# Asp, Lys and a Greasy Patch: A Minibinder on a Pyridoxamine 5'-Phosphate Oxidase Family Protein

The target is a pyridoxamine 5'-phosphate oxidase family protein from Actinomycetota; the sequence shown may be one domain of it. Enzymes that give the family its name make the active form of vitamin B6.

Target sequence: MATWGAFADADPELASNALALLTQFGPGLGFLATVRADGGPRLHPICPVVADGQLWAFIIEASPKCADLRRDGRFALHAFPPEAVDDELAITGTAAEVPEAAPGDDRWRRLQAATEAHVGSDGEVLFRLDLESVMVATYASRGAFPPAYRTWRPSA

The starting design is a minibinder of 63 residues.

Starting design: MNKRIKKIYEKIYDAIEDEEEKEKFKDRVDRLFEKTDDDDFDGWKALLVLAKDVTGKDYGPVI

A model of the two together, with the target as the first chain:
Amino acid sequence: MATWGAFADADPELASNALALLTQFGPGLGFLATVRADGGPRLHPICPVVADGQLWAFIIEASPKCADLRRDGRFALHAFPPEAVDDELAITGTAAEVPEAAPGDDRWRRLQAATEAHVGSDGEVLFRLDLESVMVATYASRGAFPPAYRTWRPSA
Amino acid sequence: MNKRIKKIYEKIYDAIEDEEEKEKFKDRVDRLFEKTDDDDFDGWKALLVLAKDVTGKDYGPVI
């Protein structure tokens, strides 16, 4: 498991490409896959934040994905598709709820401000998303195939 | 897209004045939600992200 900061230190170019794909609209936007109680997949939109060398997500506690991650932290995250290119970002890892994180905390406020399109919502909890793998697929032009794949995994 | 998210989507859609921006917003929202599960509680945040990118405006006050 690794932080975003460790990823960026190890492969700055790949991390820059990944960040651009994740945050193409300003705030992060993508699809988050979580594991249901019956072991099946659940897929929801998510607006993650890269800050302080980590990947974060605010999640409404009542959402089914919150219960999923509390039970089984495994996730997959795919960036929302760009319009001008076919490039892709796919991340897998493990999410951990940040203990004692609350709206009054300086870190909480700073991370919420980074979501920009987020108007605030009661009943949120904060998760840290730790990285197991990061894959970026880069296409020479729209419709070209195959892409160039770059995958990063933390050193054991 | 579930009923809760659809209501919010419709408020934003109706508030966008430019027809080209309405259609671009709709197309992006369709791409986001056609593949996701209907039990989403937080997906309205993504609607605000997409609307702001398409229009340059913050539609938080509308919802």
């Amino acid at each position: 498991m690794a932080t975003w900061g460790a990823f960026a230190d190890a492969d700055p170019e790949l991390a820059s490409n990944a960040l651009a794909l994740l945050t193409q609209f300003g705030p992060g936007l993508g699809f988050l896959a979580t594991v249901r109680a019956d072991g099946g997949p659940r897929l929801h939109p998510i607006c993650p934040v890269v800050a302080d060398g980590q990947l974060w997500a605010f999640i409404i506690e009542a959402s089914p994905k919150c219960a999923d991650l509390r039970r089984d932290g495994r996730f997959a995250l795919h960036a929302f598709p760009p319009e001008a290119v076919d490039d892709e970002l796919a991340i897998t890892g493990t999410a951990a709820e940040v203990p004692e994180a609350a709206p009054g905390d300086d870190r909480w406020r700073r991370l919420q401000a980074a979501t920009e399109a987020h108007v605030g919502s009661d009943g949120e909890v904060l998760f840290r998303l730790d990285l197991e793998s990061v894959m970026v697929a880069t296409y020479a032009s729209r419709g070209a195939f195959p892409p160039a794949y770059r995958t990063w995994r933390p050193s054991a | 897209m579930n009923k809760r998210i659809k209501k919010i989507y419709e408020k934003i859609y109706d508030a966008i004045e430019d027809e080209e921006e309405k259609e671009k917003f709709k197309d992006r929202v369709d791409r986001l939600f056609e593949k996701t599960d209907d039990d989403d509680f937080d997906g309205w945040k993504a609607l605000l992200v997409l609307a702001k990118d398409v229009t340059g405006k913050d539609y938080g006050p509308v919802i």

Every structure and every outcome here was computed, not measured: the effects are plausible model predictions that no experiment has checked.

In the modelled complex, the binder laid two helices and the loop between them on the target. On helix 2, the binder's Arg28 paired with the target's Glu83 and touched its Phe25, while Leu32 sat among the target's Phe31, Pro45 and Phe80. In the loop, binder Asp37 held the backbone of target Leu43, binder Asp39 formed a salt bridge with target Arg42 and a hydrogen bond to target His44, and binder Phe41 covered target Ile60, Ala62 and Ser63. On helix 3, binder Lys45 and Lys52 faced target Glu124 and Glu116, while Val49, Leu50 and Asp53 lay near the target's greasy Phe25 and Leu29.

In each trial below, the mutant is compared with the working design, the best one up to that point.

## Glutamate in place of Asp53

This mutant put glutamate in place of Asp53, on helix 3 of the binder. It ranked worse by calculation, so the working design stayed as it was. Both the old and the new side chain touched the target's Phe25. The mutation kept the negative charge and added length, and a longer charged chain probably suits an aromatic neighbor less well.

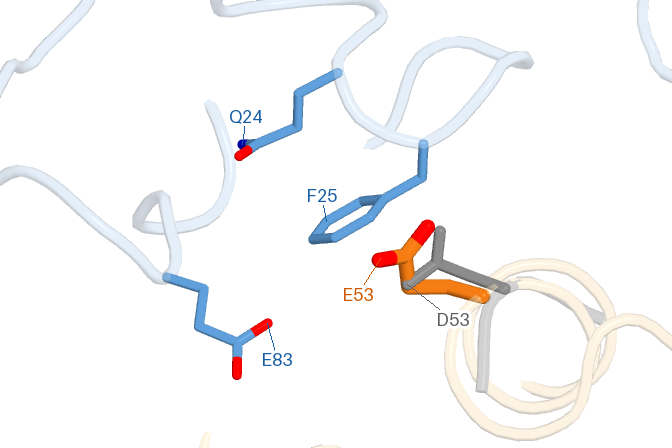
Glutamate in place of Asp53, with the old side chain in gray, the new one in orange and target Gln24, Phe25 and Glu83 in blue. Only one of the repeated predictions is pictured each time, with dashes for its possible hydrogen bonds; the text goes by what most predictions agree on, which may be fewer bonds.

## Glutamate for Asp37, asparagine for Asp40, glutamine for Leu48

Two loop residues and one on helix 3 changed together. The modelled interaction became far weaker, and the mutant was dropped. Glu37 kept its backbone pairing with target Leu43 but lost the side chain's bond to that backbone. Asn40 lost the salt bridge to target Lys65, as expected of a neutral side chain, and Gln48 moved from target Ala117 to His118. Binder Asp39 also lost its salt bridge with target Arg42. The three mutations cannot be judged separately.

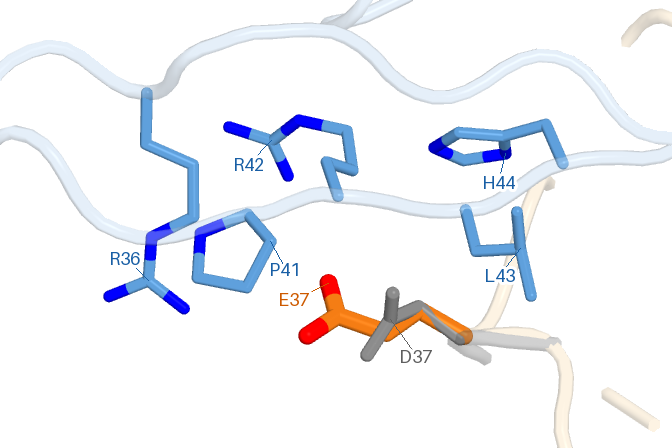
Glutamate in place of Asp37, near target Arg36, Pro41, Arg42, Leu43 and His44.

## Glutamate in place of Asp39

Here the loop residue Asp39 became glutamate, with the same charge on a longer side chain. The calculation strongly disfavored it, and the working design was kept. Asp39 had bridged to target Arg42, bonded to His44 and rested on Pro64; Glu39 kept only a faint touch on Pro64. The likely lesson is that charge alone is not enough here, and that the shorter acid fits better.

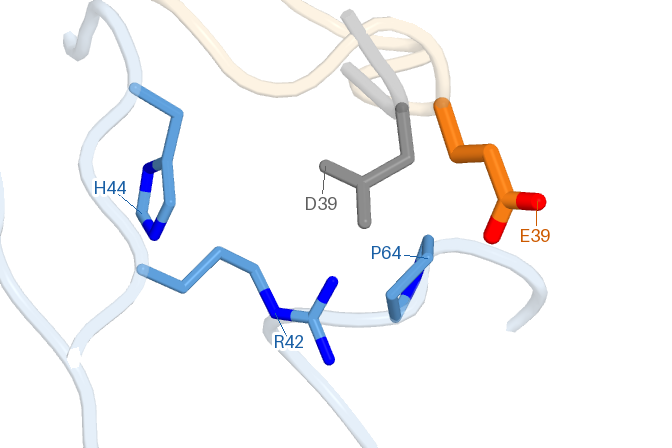
Glutamate in place of Asp39, near target Arg42, His44 and Pro64.

## Methionine in place of Asp39

The same position next received methionine, which is uncharged and greasy. This mutant too ranked far worse in the prediction and was not carried forward. Met39 lay against target Pro45, and the bonds to target Arg42 and His44 were gone. Nearby, binder Asp37 lost its backbone pairing with target Leu43. A side chain without charge cannot answer an arginine, which probably accounts for much of the loss.

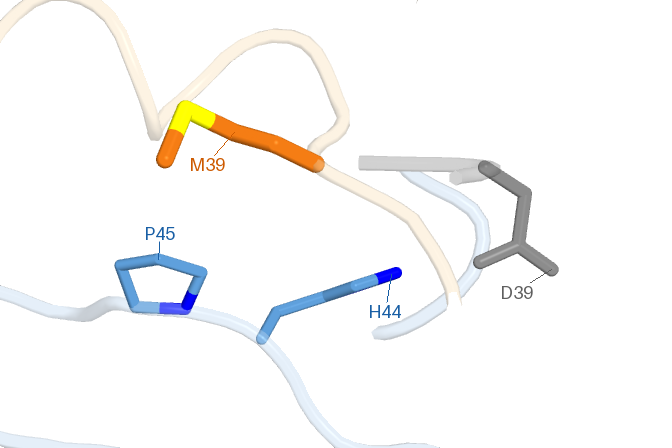
Methionine in place of Asp39, with the old binder laid onto the new pose, near target His44 and Pro45.

## Tyrosine for Arg31, methionine for Phe41, histidine for Ala46

This mutant combined changes on helix 2, in the loop and on helix 3. It ranked worse by calculation, and the working design was unchanged. Tyr31 gained contacts with target Phe31 and Pro81, and His46 settled against Leu29, Pro45, Ile46 and Cys47. Met41, however, kept only Ser63 of the three target residues Phe41 had covered. Losing that aromatic surface may have outweighed the gains, though the trial does not separate the mutations.

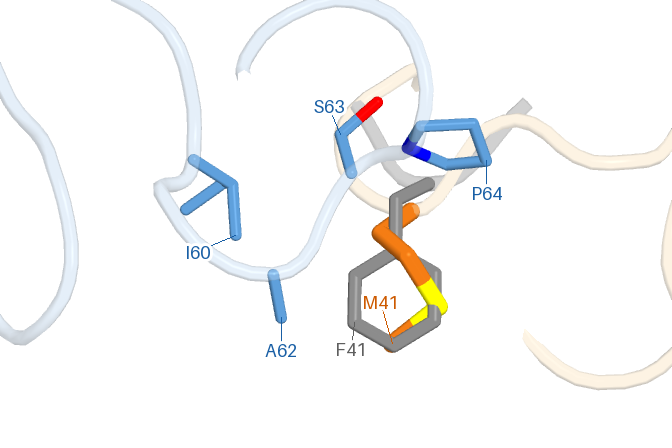
Methionine in place of Phe41, near target Ile60, Ala62, Ser63 and Pro64.

## Leucine for Asp37, alanine for Leu48, tyrosine for Leu50

One loop residue and two on helix 3 were replaced. The predicted interaction was far weaker, and the mutant was set aside. The model could not place this binder dependably, so its new contacts cannot be read. Before the change, Asp37 had held the backbone of target Leu43, while Leu48 and Leu50 had rested on target Ala117 and Leu29. Leucine cannot replace the hydrogen bond from the side chain of Asp37, but the share of each mutation is unknown.

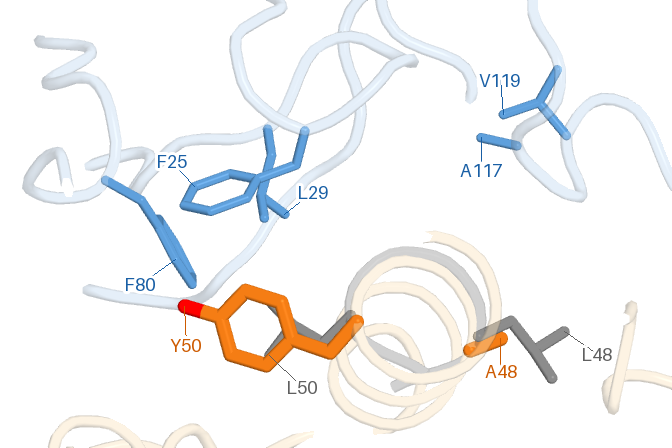
Tyrosine in place of Leu50 and alanine in place of Leu48, near target Phe25, Leu29, Phe80, Ala117 and Val119.

## Serine in place of Asp53

Helix 3 position 53 was revisited, this time with serine. The calculation favored this mutant, and it became the new working design. Ser53 still touched target Phe25, as Asp53 had, and binder Leu50 gained a contact with target Phe80. A small, uncharged side chain probably sits more easily beside an aromatic ring than an acid does.

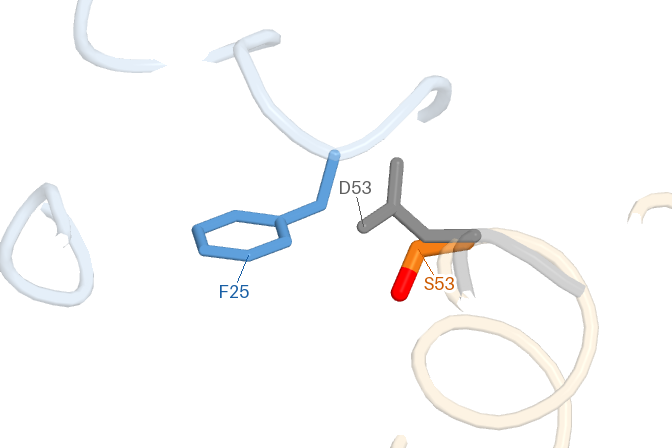
Serine in place of Asp53, near target Phe25.

## Alanine in place of Val29

Val29, on helix 2, was trimmed to alanine in the design that now carried Ser53. The mutant ranked worse in the model, and Val29 stayed. Neither side chain had a lasting contact with the target, so the interface does not explain the result. The smaller side chain may have loosened the binder's own packing.

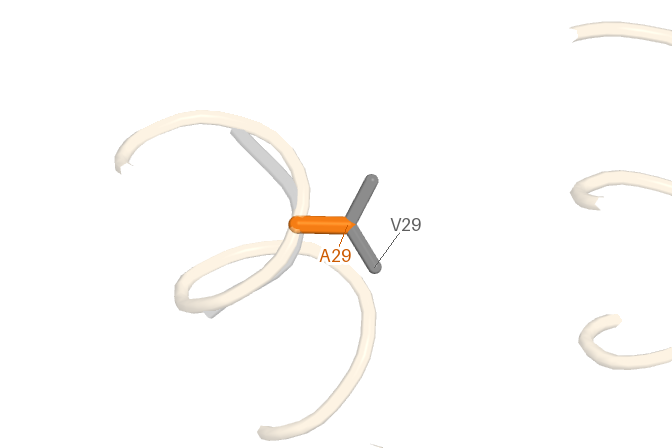
Alanine in place of Val29, with no target residue close enough to be drawn.

## Leucine for Arg28, alanine for Val29, arginine for Lys35

This mutant changed two neighbors on helix 2 and one loop residue. The modelled interaction got stronger, and all three mutations entered the working design. Leu28 gave up the salt bridge with target Glu83 but kept Phe25 and added Phe80. Ala29 again met nothing on the target, and Arg35 grazed target Leu43 just as Lys35 had. Greasy contact with two aromatic rings may have repaid the lost charge pair, although leucine was never tested alone.

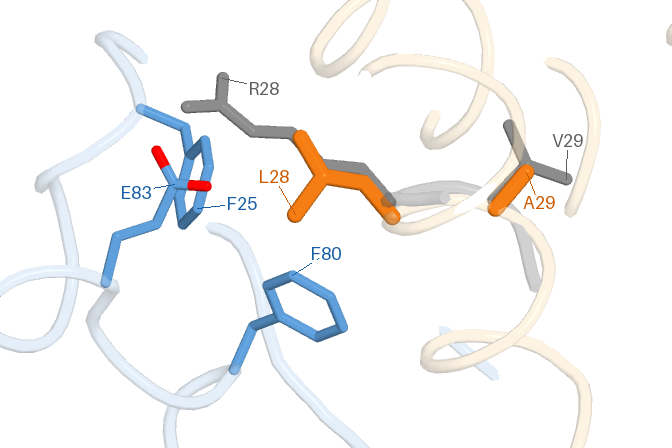
Leucine in place of Arg28 and alanine in place of Val29, near target Phe25, Phe80 and Glu83.

## Leucine for Arg31, leucine for Phe41, phenylalanine for Val49

Helix 2, the loop and helix 3 each took a greasy replacement. The calculation strongly disfavored the result, and the working design stood. Leu31 gained firmer contact with target Phe80 and Pro81, while Leu41 kept Ile60, Ala62 and Ser63 but lost Pro64. Phe49 reached target Cys47 and Thr115 but left Phe25. The bulkier ring may have fitted poorly, yet the contacts do not settle which mutation did the harm.

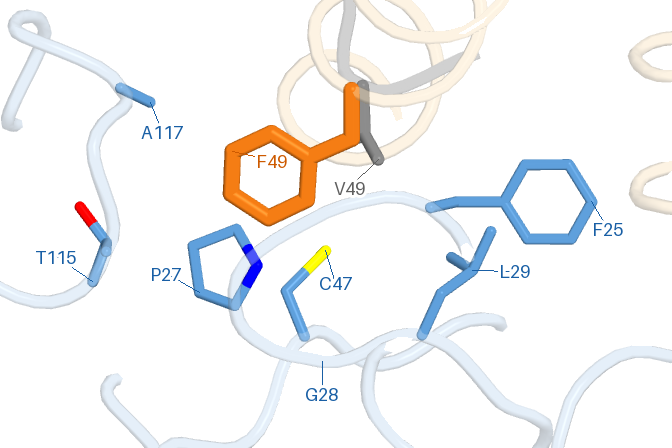
Phenylalanine in place of Val49, near target Phe25, Pro27, Gly28, Leu29, Cys47, Thr115 and Ala117.

## Glutamate for Leu28, methionine for Ala46, isoleucine for Leu48

One change fell on helix 2 and two on helix 3. This mutant ranked far worse by prediction and was discarded. Glu28 lost target Phe25 and Phe80 and came close to target Glu83, so two like charges probably repelled each other. Met46 gained greasy contacts around target Leu29 and Pro45, but Ile48 lost His118. Binder Asp42 also lost its bond to the backbone of target Ile60.

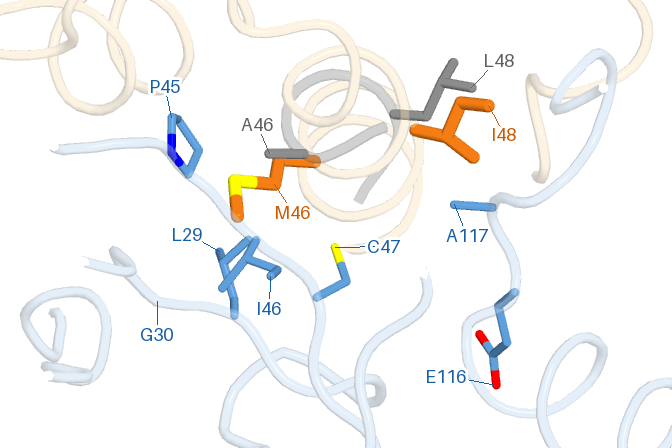
Methionine in place of Ala46 and isoleucine in place of Leu48, near target Leu29, Gly30, Pro45, Ile46, Cys47, Glu116 and Ala117.

## Asparagine for Leu28, phenylalanine for Lys45, phenylalanine for Leu50

Again helix 2 and helix 3 changed together. The predicted interaction weakened greatly, and nothing was carried forward. No trustworthy placement emerged, so only the old contacts can be discussed. Leu28 had touched target Phe25 and Phe80, Lys45 had bridged to Glu124, and Leu50 had nestled among Phe25, Leu29 and Phe80. Phenylalanine has no charge to offer Glu124, which is one possible cause among several.

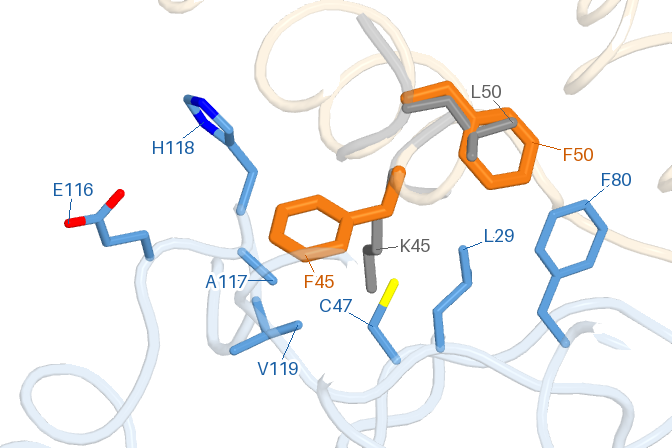
Phenylalanine in place of Lys45 and Leu50, with the variant laid onto the earlier design's pose, near target Leu29, Cys47, Phe80, Glu116, Ala117, His118 and Val119.

## Lysine for Arg35, asparagine for Asp39, isoleucine for Lys52

Two loop residues and one on helix 3 were altered. The mutant ranked far worse in the calculation, leaving the working design in place. Lys35 still only grazed target Leu43. Asn39 lost both the salt bridge with target Arg42 and the bond to His44, and Ile52 lost the salt bridge with Glu116. Removing two charges that had faced opposite charges is a likely cause, but their shares are unresolved.

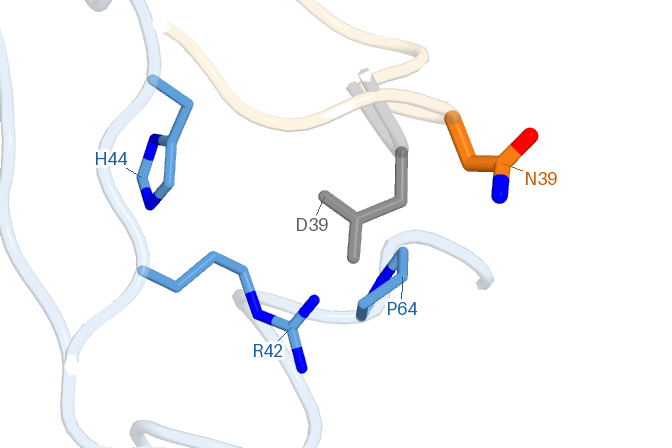
Asparagine in place of Asp39, near target Arg42, His44 and Pro64.

## Glutamate for Phe41, phenylalanine for Leu48, aspartate for Leu50

These mutations touched the loop and helix 3. The calculation disfavored them heavily, and they were rejected. The model gave no reliable position for this binder. Phe41 had covered target Ile60, Ala62, Ser63 and Pro64, and Leu50 had lain among Phe25, Leu29 and Phe80. Placing acids in such greasy surroundings was probably costly, though the trial cannot divide the blame.

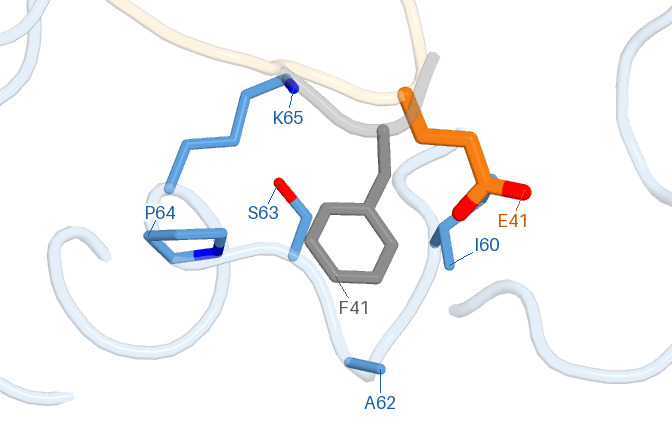
Glutamate in place of Phe41, with the variant laid onto the earlier design's pose, near target Ile60, Ala62, Ser63, Pro64 and Lys65.

## Isoleucine in place of Phe41

Phe41, in the loop, was exchanged alone for isoleucine. The mutant ranked level with the working design in the model, and Phe41 was retained. Ile41 still covered target Ile60, Ala62 and Ser63 but no longer reached Pro64. The backbone of binder Asp40 gained a bond to target His44, while Asp42 lost its bond to the backbone of Ile60. A greasy side chain of either shape seems to serve here.

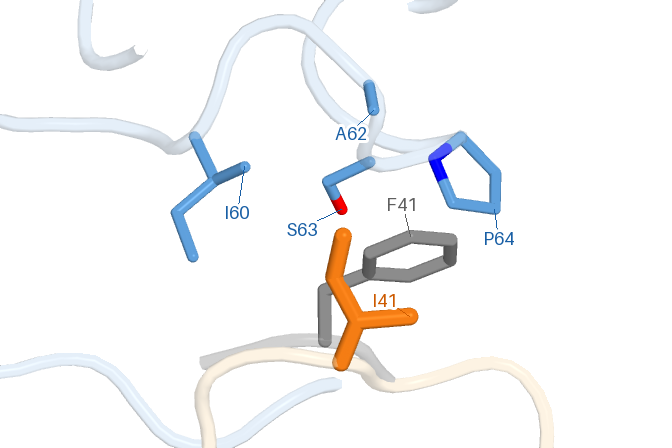
Isoleucine in place of Phe41, near target Ile60, Ala62, Ser63 and Pro64.

## Methionine in place of Phe33

On helix 2, methionine replaced Phe33. The predicted strength was essentially unchanged, so Phe33 remained. Phe33 had rested on target Pro45, and Met33 made no lasting contact. Binder Thr36 lost several neighbors, while Asp37 gained a touch on target Leu43. The contact with Pro45 probably contributes little by itself.

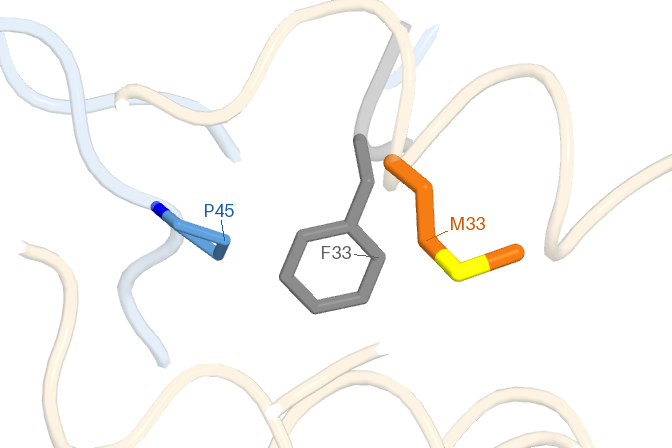
Methionine in place of Phe33, near target Pro45.

## Tyrosine in place of Lys45

Lys45, on helix 3, became tyrosine. The modelled interaction grew far weaker, and Lys45 stayed. Tyr45 still touched target His118 and formed a hydrogen bond to Glu124, but the salt bridge was gone. Next to an acid, a positive charge probably matters more than an aromatic ring with a polar group.

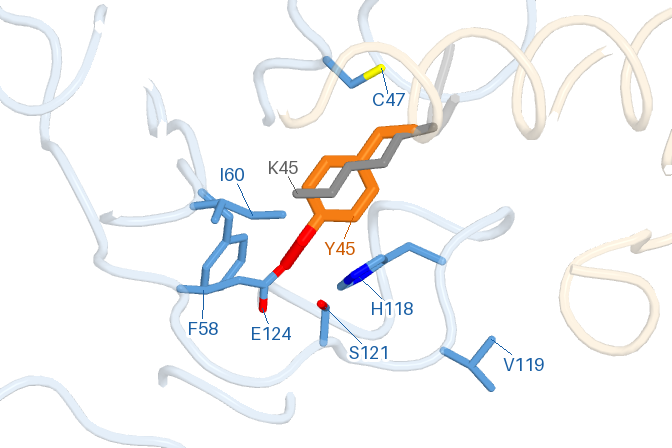
Tyrosine in place of Lys45, near target Cys47, Phe58, Ile60, His118, Val119, Ser121 and Glu124.

## The final design

The best design was the one carrying leucine at 28, alanine at 29, arginine at 35 and serine at 53. By calculation it ranked far better than the starting design.

Final design: MNKRIKKIYEKIYDAIEDEEEKEKFKDLADRLFERTDDDDFDGWKALLVLAKSVTGKDYGPVI

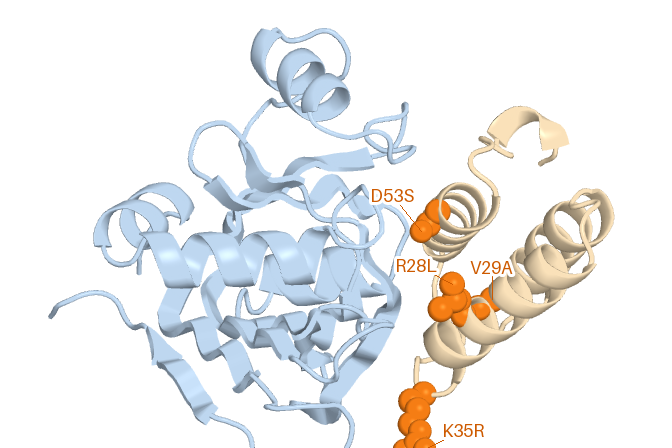
The whole final complex, target pale blue and binder pale orange, with the side chains that differ from the start as orange spheres.

## What this target wants from a binder

The predictions favor a binder that matches charges at the edges and stays greasy between them. The clearest demand is aspartate at binder position 39, facing target Arg42 and His44. Glutamate and methionine each failed badly there alone, and asparagine did so in company. Position 45 favors lysine opposite target Glu124; tyrosine alone was far worse. Lysine at 52, facing Glu116, looks useful, but was tested only alongside other changes.

Near target Phe25, position 53 favors small, uncharged serine over aspartate, and aspartate over glutamate. Leucine at 28 suits Phe25 and Phe80, with the caution that it arrived with two other mutations; an acid there would face Glu83. Position 41 wants a greasy side chain: phenylalanine and isoleucine ranked level, while methionine, leucine and glutamate appeared only in losing combinations. Leucine at 50 also fits its greasy pocket, though its replacements were never isolated.

Position 33 tolerates methionine. Alanine at 29 was unfavorable alone yet is part of the best design, so its value depends on context or was outweighed by its partners. Above all, the predictions advise against giving up a charge that faces an opposite one at 39 or 45, and against assuming that more contact means stronger binding.